Side-chain replacements in a nanobody modelled against a thyroglobulin type-1 domain

Target, a thyroglobulin type-1 domain-containing protein from Euteleostomi: MCPSVTRRAGTGPCSRPRTMCERWQQSLLEHYGGSPRSDQYVPQCDVEGNFTPLQCHGDSGYCWCVDESGREIQGTRSEPGSTPPCKS

Starting nanobody: QVQLVEYGGGSVQAGGYLRLSCVASGSSFSDAFVGWYRQAPGKERELVASIYNDHVTYYADSVKGRFTISRDNAKNTVYLQMNSLKPEDTAVYYCAALFLSEDLRTYWGQGTQVTVSS

Predicted complex (target, then binder):
Amino acid sequence: MCPSVTRRAGTGPCSRPRTMCERWQQSLLEHYGGSPRSDQYVPQCDVEGNFTPLQCHGDSGYCWCVDESGREIQGTRSEPGSTPPCKS
Amino acid sequence: QVQLVEYGGGSVQAGGYLRLSCVASGSSFSDAFVGWYRQAPGKERELVASIYNDHVTYYADSVKGRFTISRDNAKNTVYLQMNSLKPEDTAVYYCAALFLSEDLRTYWGQGTQVTVSS
Repeated sequence: MCPSVTRRAGTGPCSRPRTMCERWQQSLLEHYGGSPRSDQYVPQCDVEGNFTPLQCHGDSGYCWCVDESGREIQGTRSEPGSTPPCKS
Repeated sequence: QVQLVEYGGGSVQAGGYLRLSCVASGSSFSDAFVGWYRQAPGKERELVASIYNDHVTYYADSVKGRFTISRDNAKNTVYLQMNSLKPEDTAVYYCAALFLSEDLRTYWGQGTQVTVSS
């Protein structure tokens, strides 16, 4: 039996439920047909399943900061080739 | 209740243009992934263009350079400008949105017919 406090997202018998970031990521991948192209945005999640504070779209080069819910923080969008300073 | 409604479909001659609109009620497009899909009879629905925020866009190769997706948050509307239309663009066009919300489900409009005659 898996203790609930040691659950992790991913594979294996002790996996945890997917987080909002991971579910958002999976939903967009399904819209894309499984494998994203370089011009398709995929939310970036950390190893704990939280949105990383910095989100980027590689093909356009734009980056921005997000809050805990994955929403863009106004005024943080960078021009291509630079990254905004995001707070954790 | 979230609802999406498409406008702007119709019939045009090849080489013509149309602008489709997708208007949302019940939620805001500002944090949504919004896509335009199309489905011709007997074919699978395909993603034509999508937009996330103001500048993260995607276009299928078959429409790149001819179609432009854009968003007007003040009107809660996403547009698809379709230029240089071809008969193979004939399809029902659907607006779809995935809102960054607790339920994370996709909402679909009822579709608008686009017919391009030679």

Residues were numbered sequentially along each chain, not by an antibody scheme. All structures and outcomes described here were computed predictions, and none came from an assay.

On the target, the site combined a helical face (Met20, Arg23, Trp24, Ser27, Leu28, His31, Tyr32), strand residues (His57, Tyr62, Trp64) and loops bearing Arg37, Asp39, Gln40, Tyr41, Gly70, Arg71, Glu72 and Arg77. The nanobody's CDR3 lay mainly along the helical face, CDR2 met the strands and loops, and CDR1 reached both the helical face and Arg71. Each trial modified the incumbent, the best design up to that point, and was compared with it.

Trial 1 introduced F33W in CDR1, and the variant was expected to be a stronger binder. Like the phenylalanine, Trp33 lay against the target's Trp24, Leu28, His31 and Tyr32, while the binder's Asp54 lost its salt bridge to target Arg77. The contacts alone did not explain the gain, although the larger ring may have covered this mostly hydrophobic patch more fully. The variant became the incumbent.

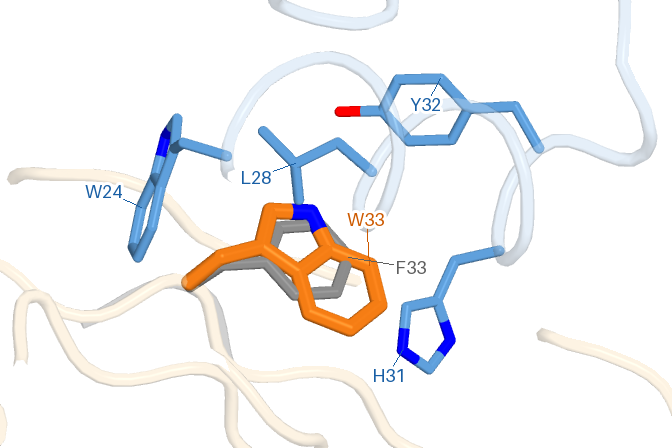
F33W beside target Trp24, Leu28, His31 and Tyr32, with the old side chain in gray, the new one in orange and target residues in blue. These views use one predicted model apiece and draw its polar contacts as dashes; the text goes by what most predictions agree on, which may be fewer bonds.

Trial 2, L104F+T106N in CDR3, was expected to give a much weaker binder. Leu104 had rested on the target's Met20, Arg23 and Trp24, and Thr106 had hydrogen-bonded to its His31. The variant could not be placed reliably, so its contacts were unknown, and either replacement might have disturbed the fit along the helix.

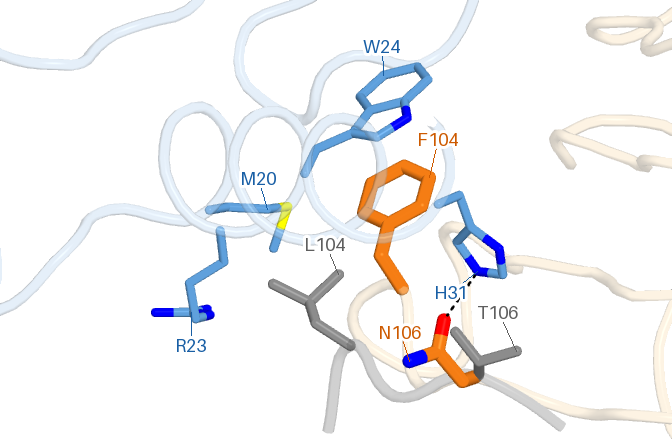
L104F+T106N with target Met20, Arg23, Trp24 and His31.

In trial 3, F99Y+L100V, also in CDR3, yielded what was expected to be a weaker binder. Position 99 only grazed target Trp24 with either ring. Leu100 had reached the target's Met20, Trp24, Gly70 and Arg71, with a backbone hydrogen bond to Arg71, whereas Val100 retained only Trp24. The shorter side chain was the likelier cause.

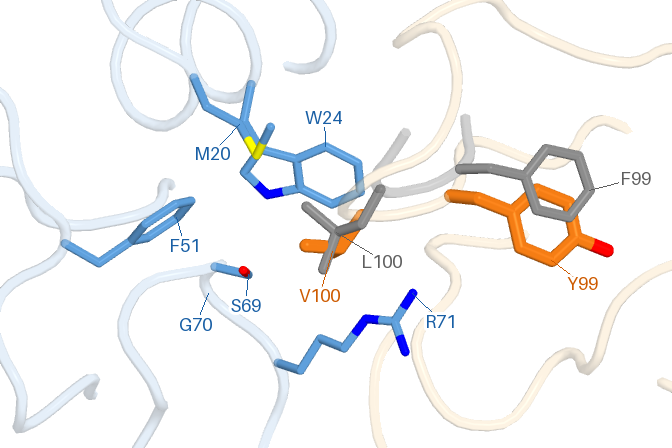
F99Y+L100V with target Met20, Trp24, Phe51, Ser69, Gly70 and Arg71.

Trial 4 combined D31Y+Y59L+L104Q+T106H, and a weaker binder was expected. Tyr31 stayed against target Arg71 but lacked the aspartate's salt bridge, and Leu59 lost a marginal contact with target Arg37 and Asp39. Polar Gln104 kept target Arg23 but left Met20 and Trp24, while His106 preserved the hydrogen bond to His31 and added Ser27. The binder's Leu100 also lost Met20 and its backbone bond to Arg71. Reduced hydrophobic contact with the helix may have contributed.

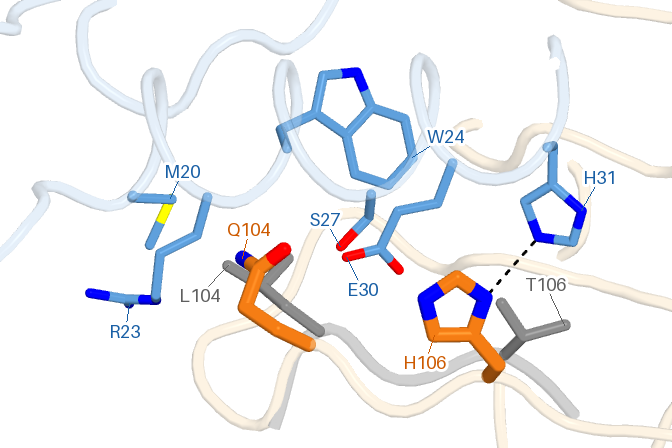
L104Q+T106H with target Met20, Arg23, Trp24, Ser27, Glu30 and His31.

Trial 5 tested A32R+Y58P+L98H+L104W, which was expected to be a far weaker binder. No dependable complex emerged. Ala32 had been close to target Trp24, Tyr58 had covered the target's Arg37, Asp39 and Gln40, and Leu98 had met its Trp24, Ser27 and Leu28. Added bulk and polarity beside the helix, or proline's constraint on the CDR2 backbone, could each have been responsible.

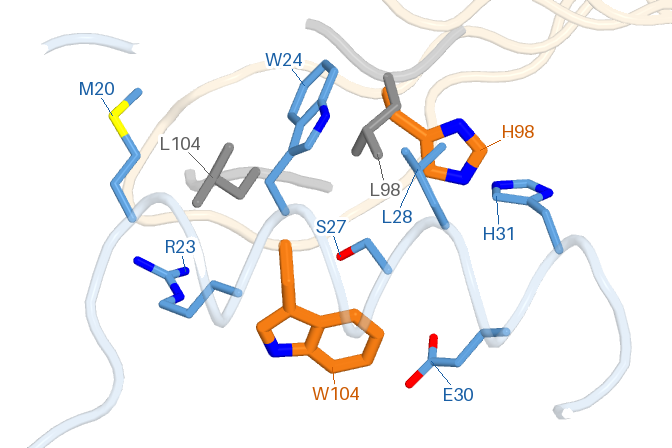
L98H+L104W laid onto the earlier design's pose, with target Met20, Arg23, Trp24, Ser27, Leu28, Glu30 and His31.

Trial 6 made L100V alone, and the result was expected to be a weaker binder. Val100 touched the target's Trp24 and Arg71 but lost Met20, Gly70 and the backbone hydrogen bond. The binder's Glu102 also lost its backbone bond to target Arg23. Valine, shorter and branched nearer the backbone, seemed unable to span the gap between helix and loop, which could also account for trial 3.

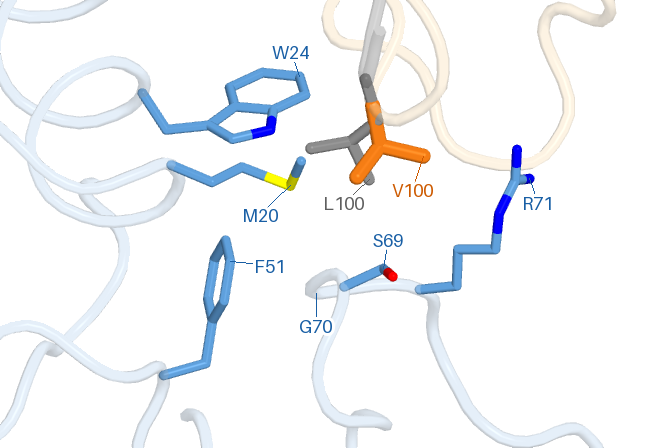
L100V with target Met20, Trp24, Phe51, Ser69, Gly70 and Arg71.

With T57Y in CDR2, trial 7 was expected to produce a weaker binder. Thr57 had only skimmed target Asp39, and tyrosine added just a faint contact with His57. Elsewhere, the binder's Tyr37 gained a hydrogen bond to the backbone of target His31, its Leu47 and His55 reached target Tyr32 and Trp64 respectively, and its Leu100 left Gly70. These shifts did not clearly explain the outcome.

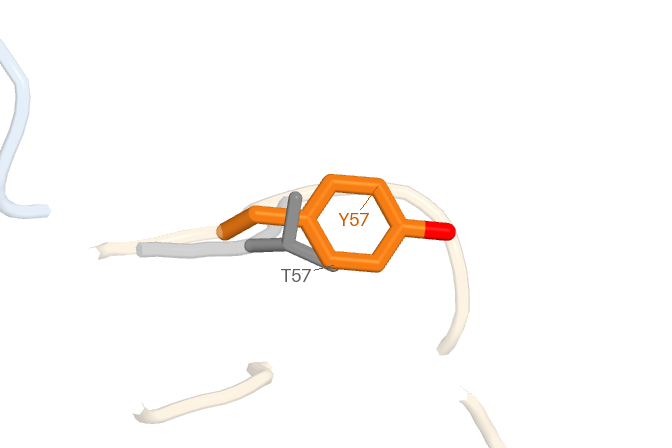
T57Y, with no target residue close enough to be drawn.

Trial 8 applied T57L+A96T+L100D+L104P, and a much weaker binder was expected. The variant had no trustworthy placement. Positions 57 and 96 had made little or no contact, whereas both leucines had lain against target Met20 and Trp24. A carboxylate on that hydrophobic surface and a proline within CDR3 were plausible, but unseparated, causes.

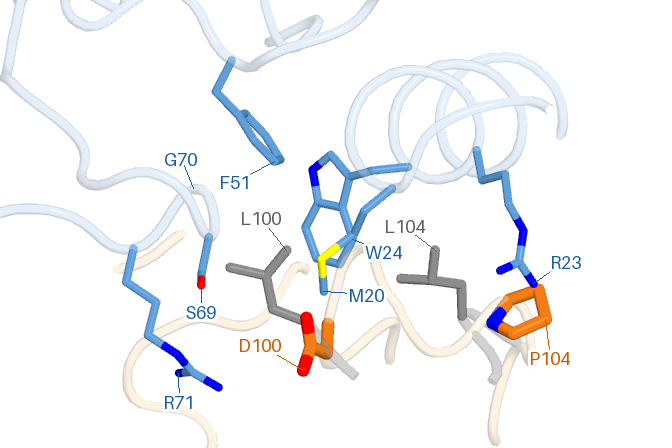
L100D+L104P laid onto the earlier design's pose, with target Met20, Arg23, Trp24, Phe51, Ser69, Gly70 and Arg71.

Trial 9, W33H+N53V+H55W+L98Y, was expected to be a far weaker binder. Its position on the target was uncertain. The replacements altered Trp33 and Leu98 on the helical face, together with Asn53 and His55, which had hydrogen-bonded to target Glu72 and Arg77 respectively. With both regions changed, no single replacement could be blamed.

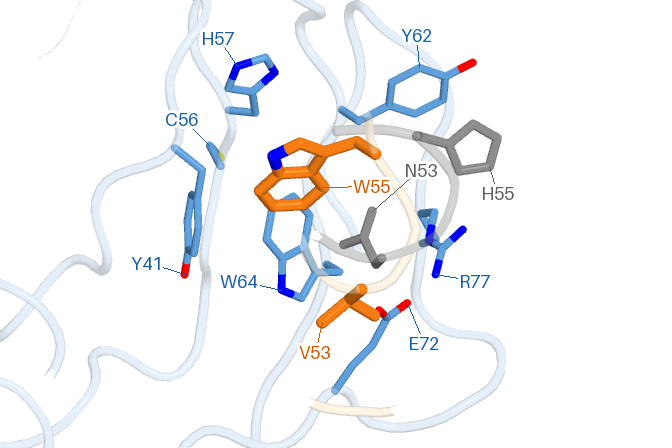
N53V+H55W laid onto the earlier design's pose, with target Tyr41, Cys56, His57, Tyr62, Trp64, Glu72 and Arg77.

In trial 10, Y52R+F99W was expected to make a much weaker binder. No reliable binding mode was found. Tyr52 in CDR2 had sat among the target's Trp24, Tyr41 and Trp64, an aromatic cluster that probably suited a ring better than a flexible, charged arginine. Phe99 had been peripheral, although tryptophan there could have distorted CDR3.

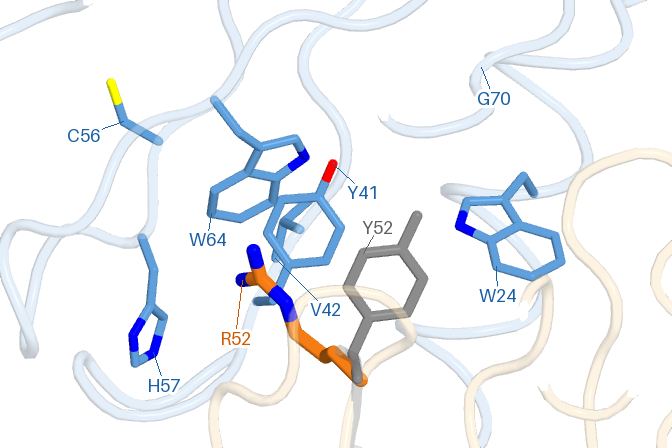
Y52R laid onto the earlier design's pose, with target Trp24, Tyr41, Val42, Cys56, His57, Trp64 and Gly70.

Trial 11 brought together V56A+Y58F+L100M+L104H, for what was expected to be a far weaker binder. The modelled complex was too uncertain for contacts to be assigned. Val56 had met the target's Tyr41, His57 and Trp64, and alanine may have left a gap there. Exchanging both leucines next to target Met20 and Trp24 may also have mattered.

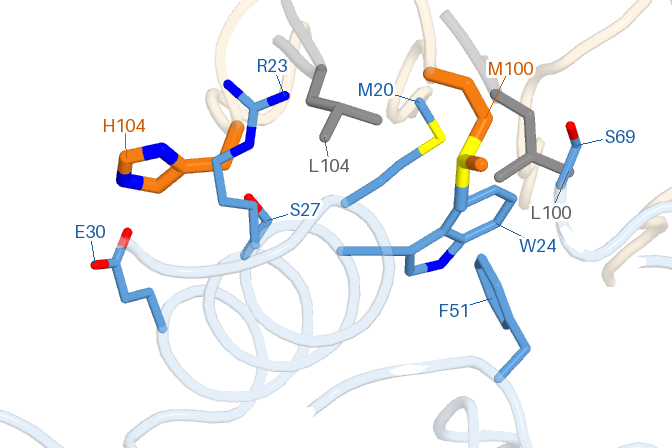
L100M+L104H with target Met20, Arg23, Trp24, Ser27, Glu30, Phe51 and Ser69.

Trial 12 introduced Y52A+D103E, and the variant was expected to be a much weaker binder. It too lacked a credible placement. Asp103 had made no persistent target contact and its replacement was conservative, whereas alanine removed the ring of Tyr52 from the target's aromatic cluster. Together with trial 10, this implicated Tyr52 without isolating it.

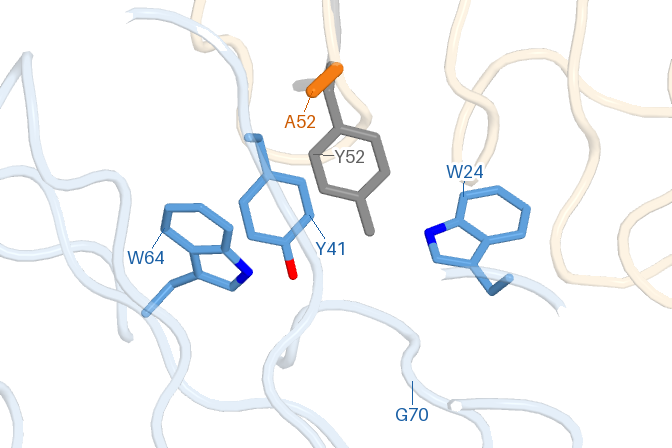
Y52A laid onto the earlier design's pose, with target Trp24, Tyr41, Trp64 and Gly70.

Trial 13, D31N+W33F+N53G+F99Y, was expected to be a binder of about the same strength. Asn31 traded the salt bridge to target Arg71 for a hydrogen bond to the backbone of Glu72. Phe33 lacked the tryptophan's contact with target Trp24, Gly53 lost Glu72 and Arg77, and Tyr99 remained peripheral. The binder's Tyr52 gained a hydrogen bond to Trp24 but left Trp64, its Val56 left Tyr41, and its Lys64 gained a salt bridge to Asp39. Gains and losses may have cancelled, and the incumbent was retained.

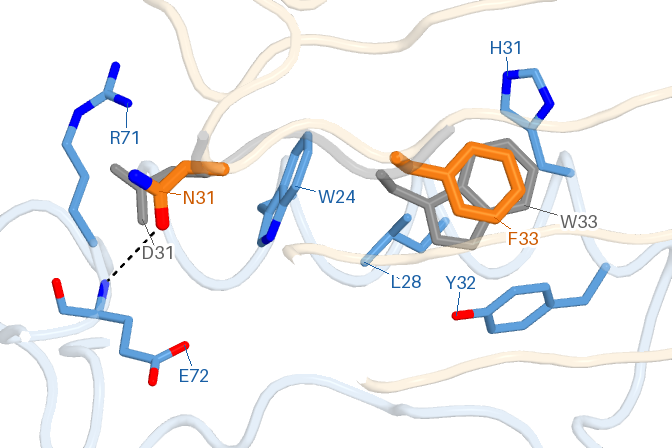
D31N+W33F with target Trp24, Leu28, His31, Tyr32, Arg71 and Glu72.

Trial 14 paired D31N+Y58F, and a stronger binder was expected. Asn31 again lay against target Arg71 and bonded to the Glu72 backbone, and Phe58 kept the tyrosine's contacts with target Arg37, Asp39 and Gln40. The binder's Asp54 and Lys64 formed salt bridges to target Arg77 and Asp39 respectively, and its His55 shifted from Tyr62 to Trp64. The new polar contacts may have helped, though neither replacement was tested alone. Both were carried forward.

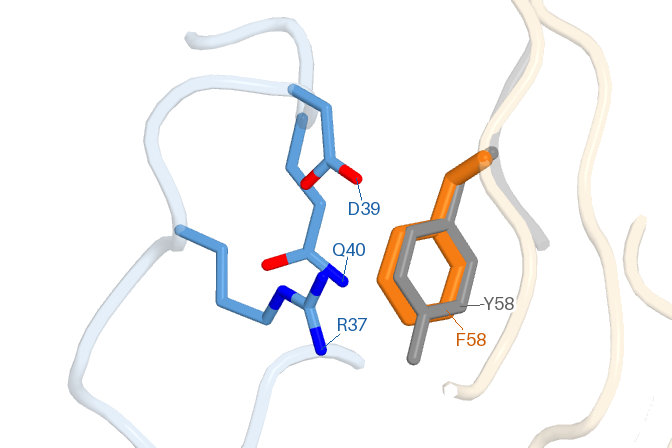
Y58F with target Arg37, Asp39 and Gln40.

In trial 15, N53L+H55Y+F58Y+L104I gave what was expected to be a stronger binder. Leu53 exchanged a hydrogen bond to target Glu72 for packing against Trp64 and Glu72. Tyr55 spread across the target's Tyr62, Trp64, Glu72 and Arg77, hydrogen-bonding to Glu72 instead of Arg77. The restored Tyr58 kept the same neighbours, and Ile104 touched target Met20 as well as Arg23 and Trp24, a contact the incumbent's leucine had lost. Broader hydrophobic coverage apparently outweighed the loss of the binder's Asp54 and Lys64 salt bridges. This variant became the incumbent.

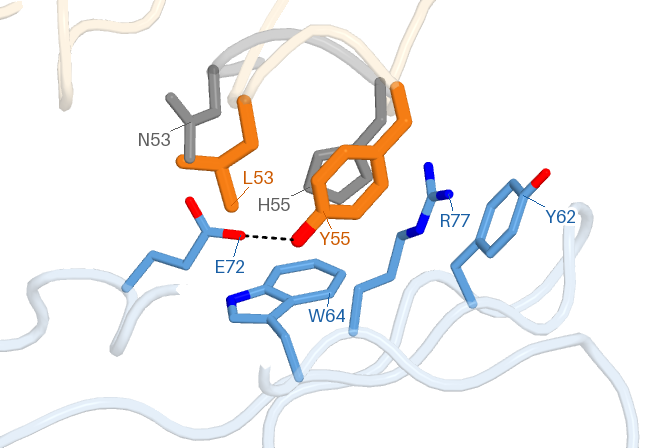
N53L+H55Y with target Tyr62, Trp64, Glu72 and Arg77.

Trial 16 tested W33F+L53R+L100V+T106I, which was expected to be a far weaker binder. It could not be positioned with confidence. Val100 had already been unfavorable alone, and Ile106 lacked a hydroxyl for target His31. Phe33 offered a smaller ring to the helix, while Arg53 brought a charge to a position facing target Trp64 and Glu72. Their separate effects were unresolved.

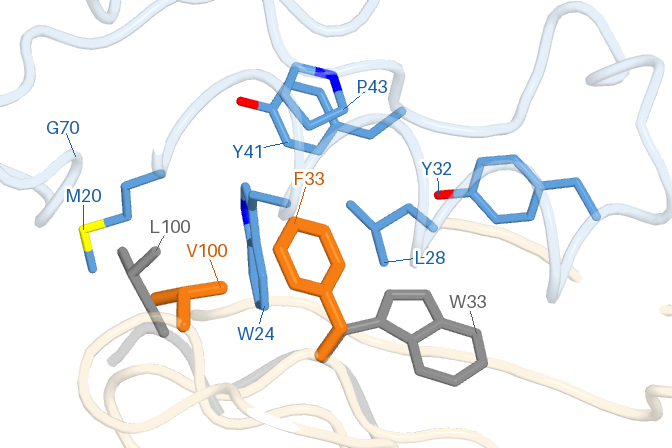
W33F+L100V laid onto the earlier design's pose, with target Met20, Trp24, Leu28, Tyr32, Tyr41, Pro43 and Gly70.

Trial 17 made Y58T, and an about equally strong binder was expected. Thr58 kept target Asp39 and Gln40 but not Arg37, which instead hydrogen-bonded to the backbone of the binder's Tyr59. The binder's Tyr52 lost contact with target Trp24. This polar target loop evidently did not require a ring, but Tyr58 was retained.

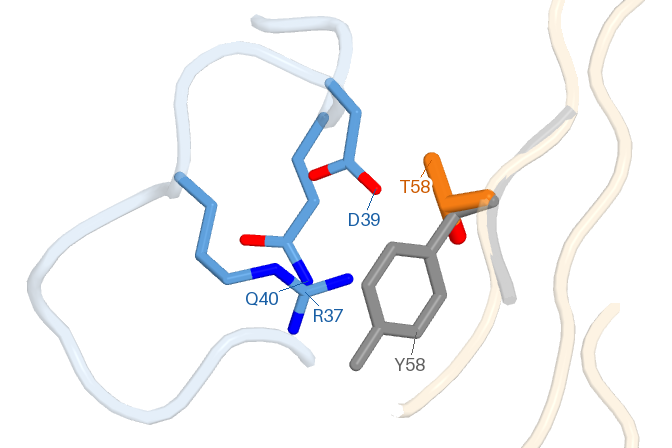
Y58T with target Arg37, Asp39 and Gln40.

Trial 18, S101D+D103N in CDR3, was expected to be neither a stronger nor a weaker binder. Asp101 brushed target Arg71 in addition to Met20, which the serine had skimmed, and Asn103 gained a backbone hydrogen bond to target Arg23. Moving the negative charge between these peripheral positions seemed to matter little, and the incumbent stood.

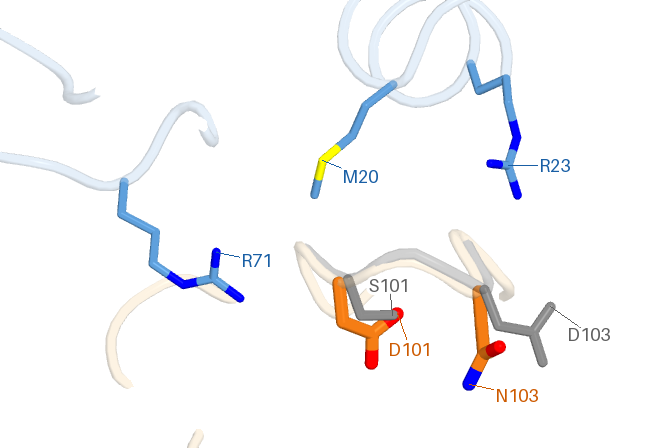
S101D+D103N with target Met20, Arg23 and Arg71.

Trial 19 combined F99Y+S101D+D103N+T106S, and the variant was expected to be a stronger binder. Tyr99, Asp101 and Asn103 made only glancing contacts. Ser106 kept the hydrogen bond to target His31 without the threonine's packing. The binder's Leu98 now reached His31, its Tyr37 gained a hydrogen bond to that residue's backbone, and its Lys64 regained the salt bridge to target Asp39. Comparison with trial 18 pointed to F99Y, T106S or both, and the smaller serine may have let its neighbours close around His31. All four replacements were kept.

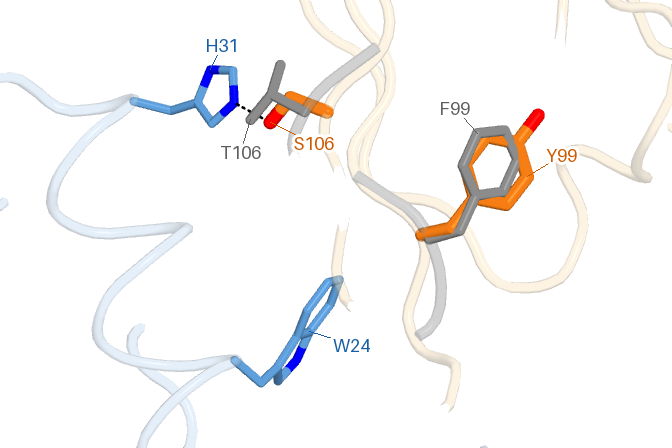
F99Y+T106S with target Trp24 and His31.

The trial 19 variant was the best design overall: QVQLVEYGGGSVQAGGYLRLSCVASGSSFSNAWVGWYRQAPGKERELVASIYLDYVTYYADSVKGRFTISRDNAKNTVYLQMNSLKPEDTAVYYCAALYLDENIRSYWGQGTQVTVSS

It differed from the start by D31N+F33W+N53L+H55Y+F99Y+S101D+D103N+L104I+T106S. It was expected to be a much stronger binder than the starting nanobody, and its interface was predicted with confidence.

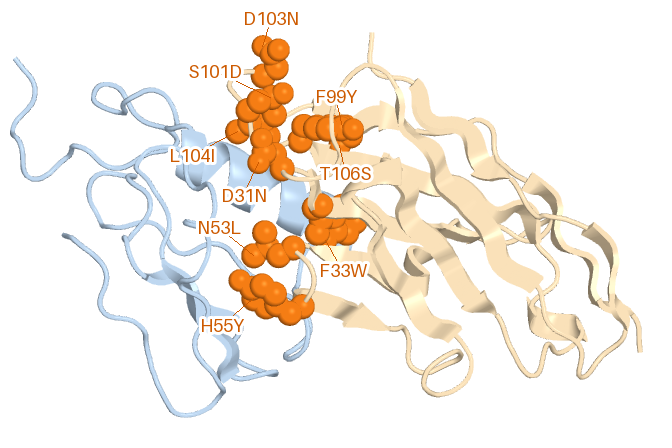
The whole final complex, with the target in pale blue, the binder in pale orange and side chains that differ from the start as orange spheres.

For this target, the predictions favored hydrophobic coverage of the helical face: the binder's Trp33 against Leu28, His31 and Tyr32, and its aliphatic Leu98, Leu100 and Ile104 around Trp24, with Leu100 long enough to reach from Met20 to Gly70 and Arg71. Target His31 was well served by hydroxyl groups from binder Tyr37 and Ser106. In CDR2, they favored aromatic Tyr52 against target Trp24 and Tyr41, and Leu53, Tyr55 and Val56 around target Trp64, with Tyr55 also bonding to Glu72. Framework Asp61 and Lys64 complemented target Arg37 and Asp39, while binder positions 58, 101 and 103 tolerated some variation.

The predictions argued most directly against valine at binder position 100 and tyrosine at 57. They also disfavored removing Tyr52, exchanging Leu98 for a ring, or placing aromatic, polar or proline residues at 104, although those replacements were only tested in combination with others.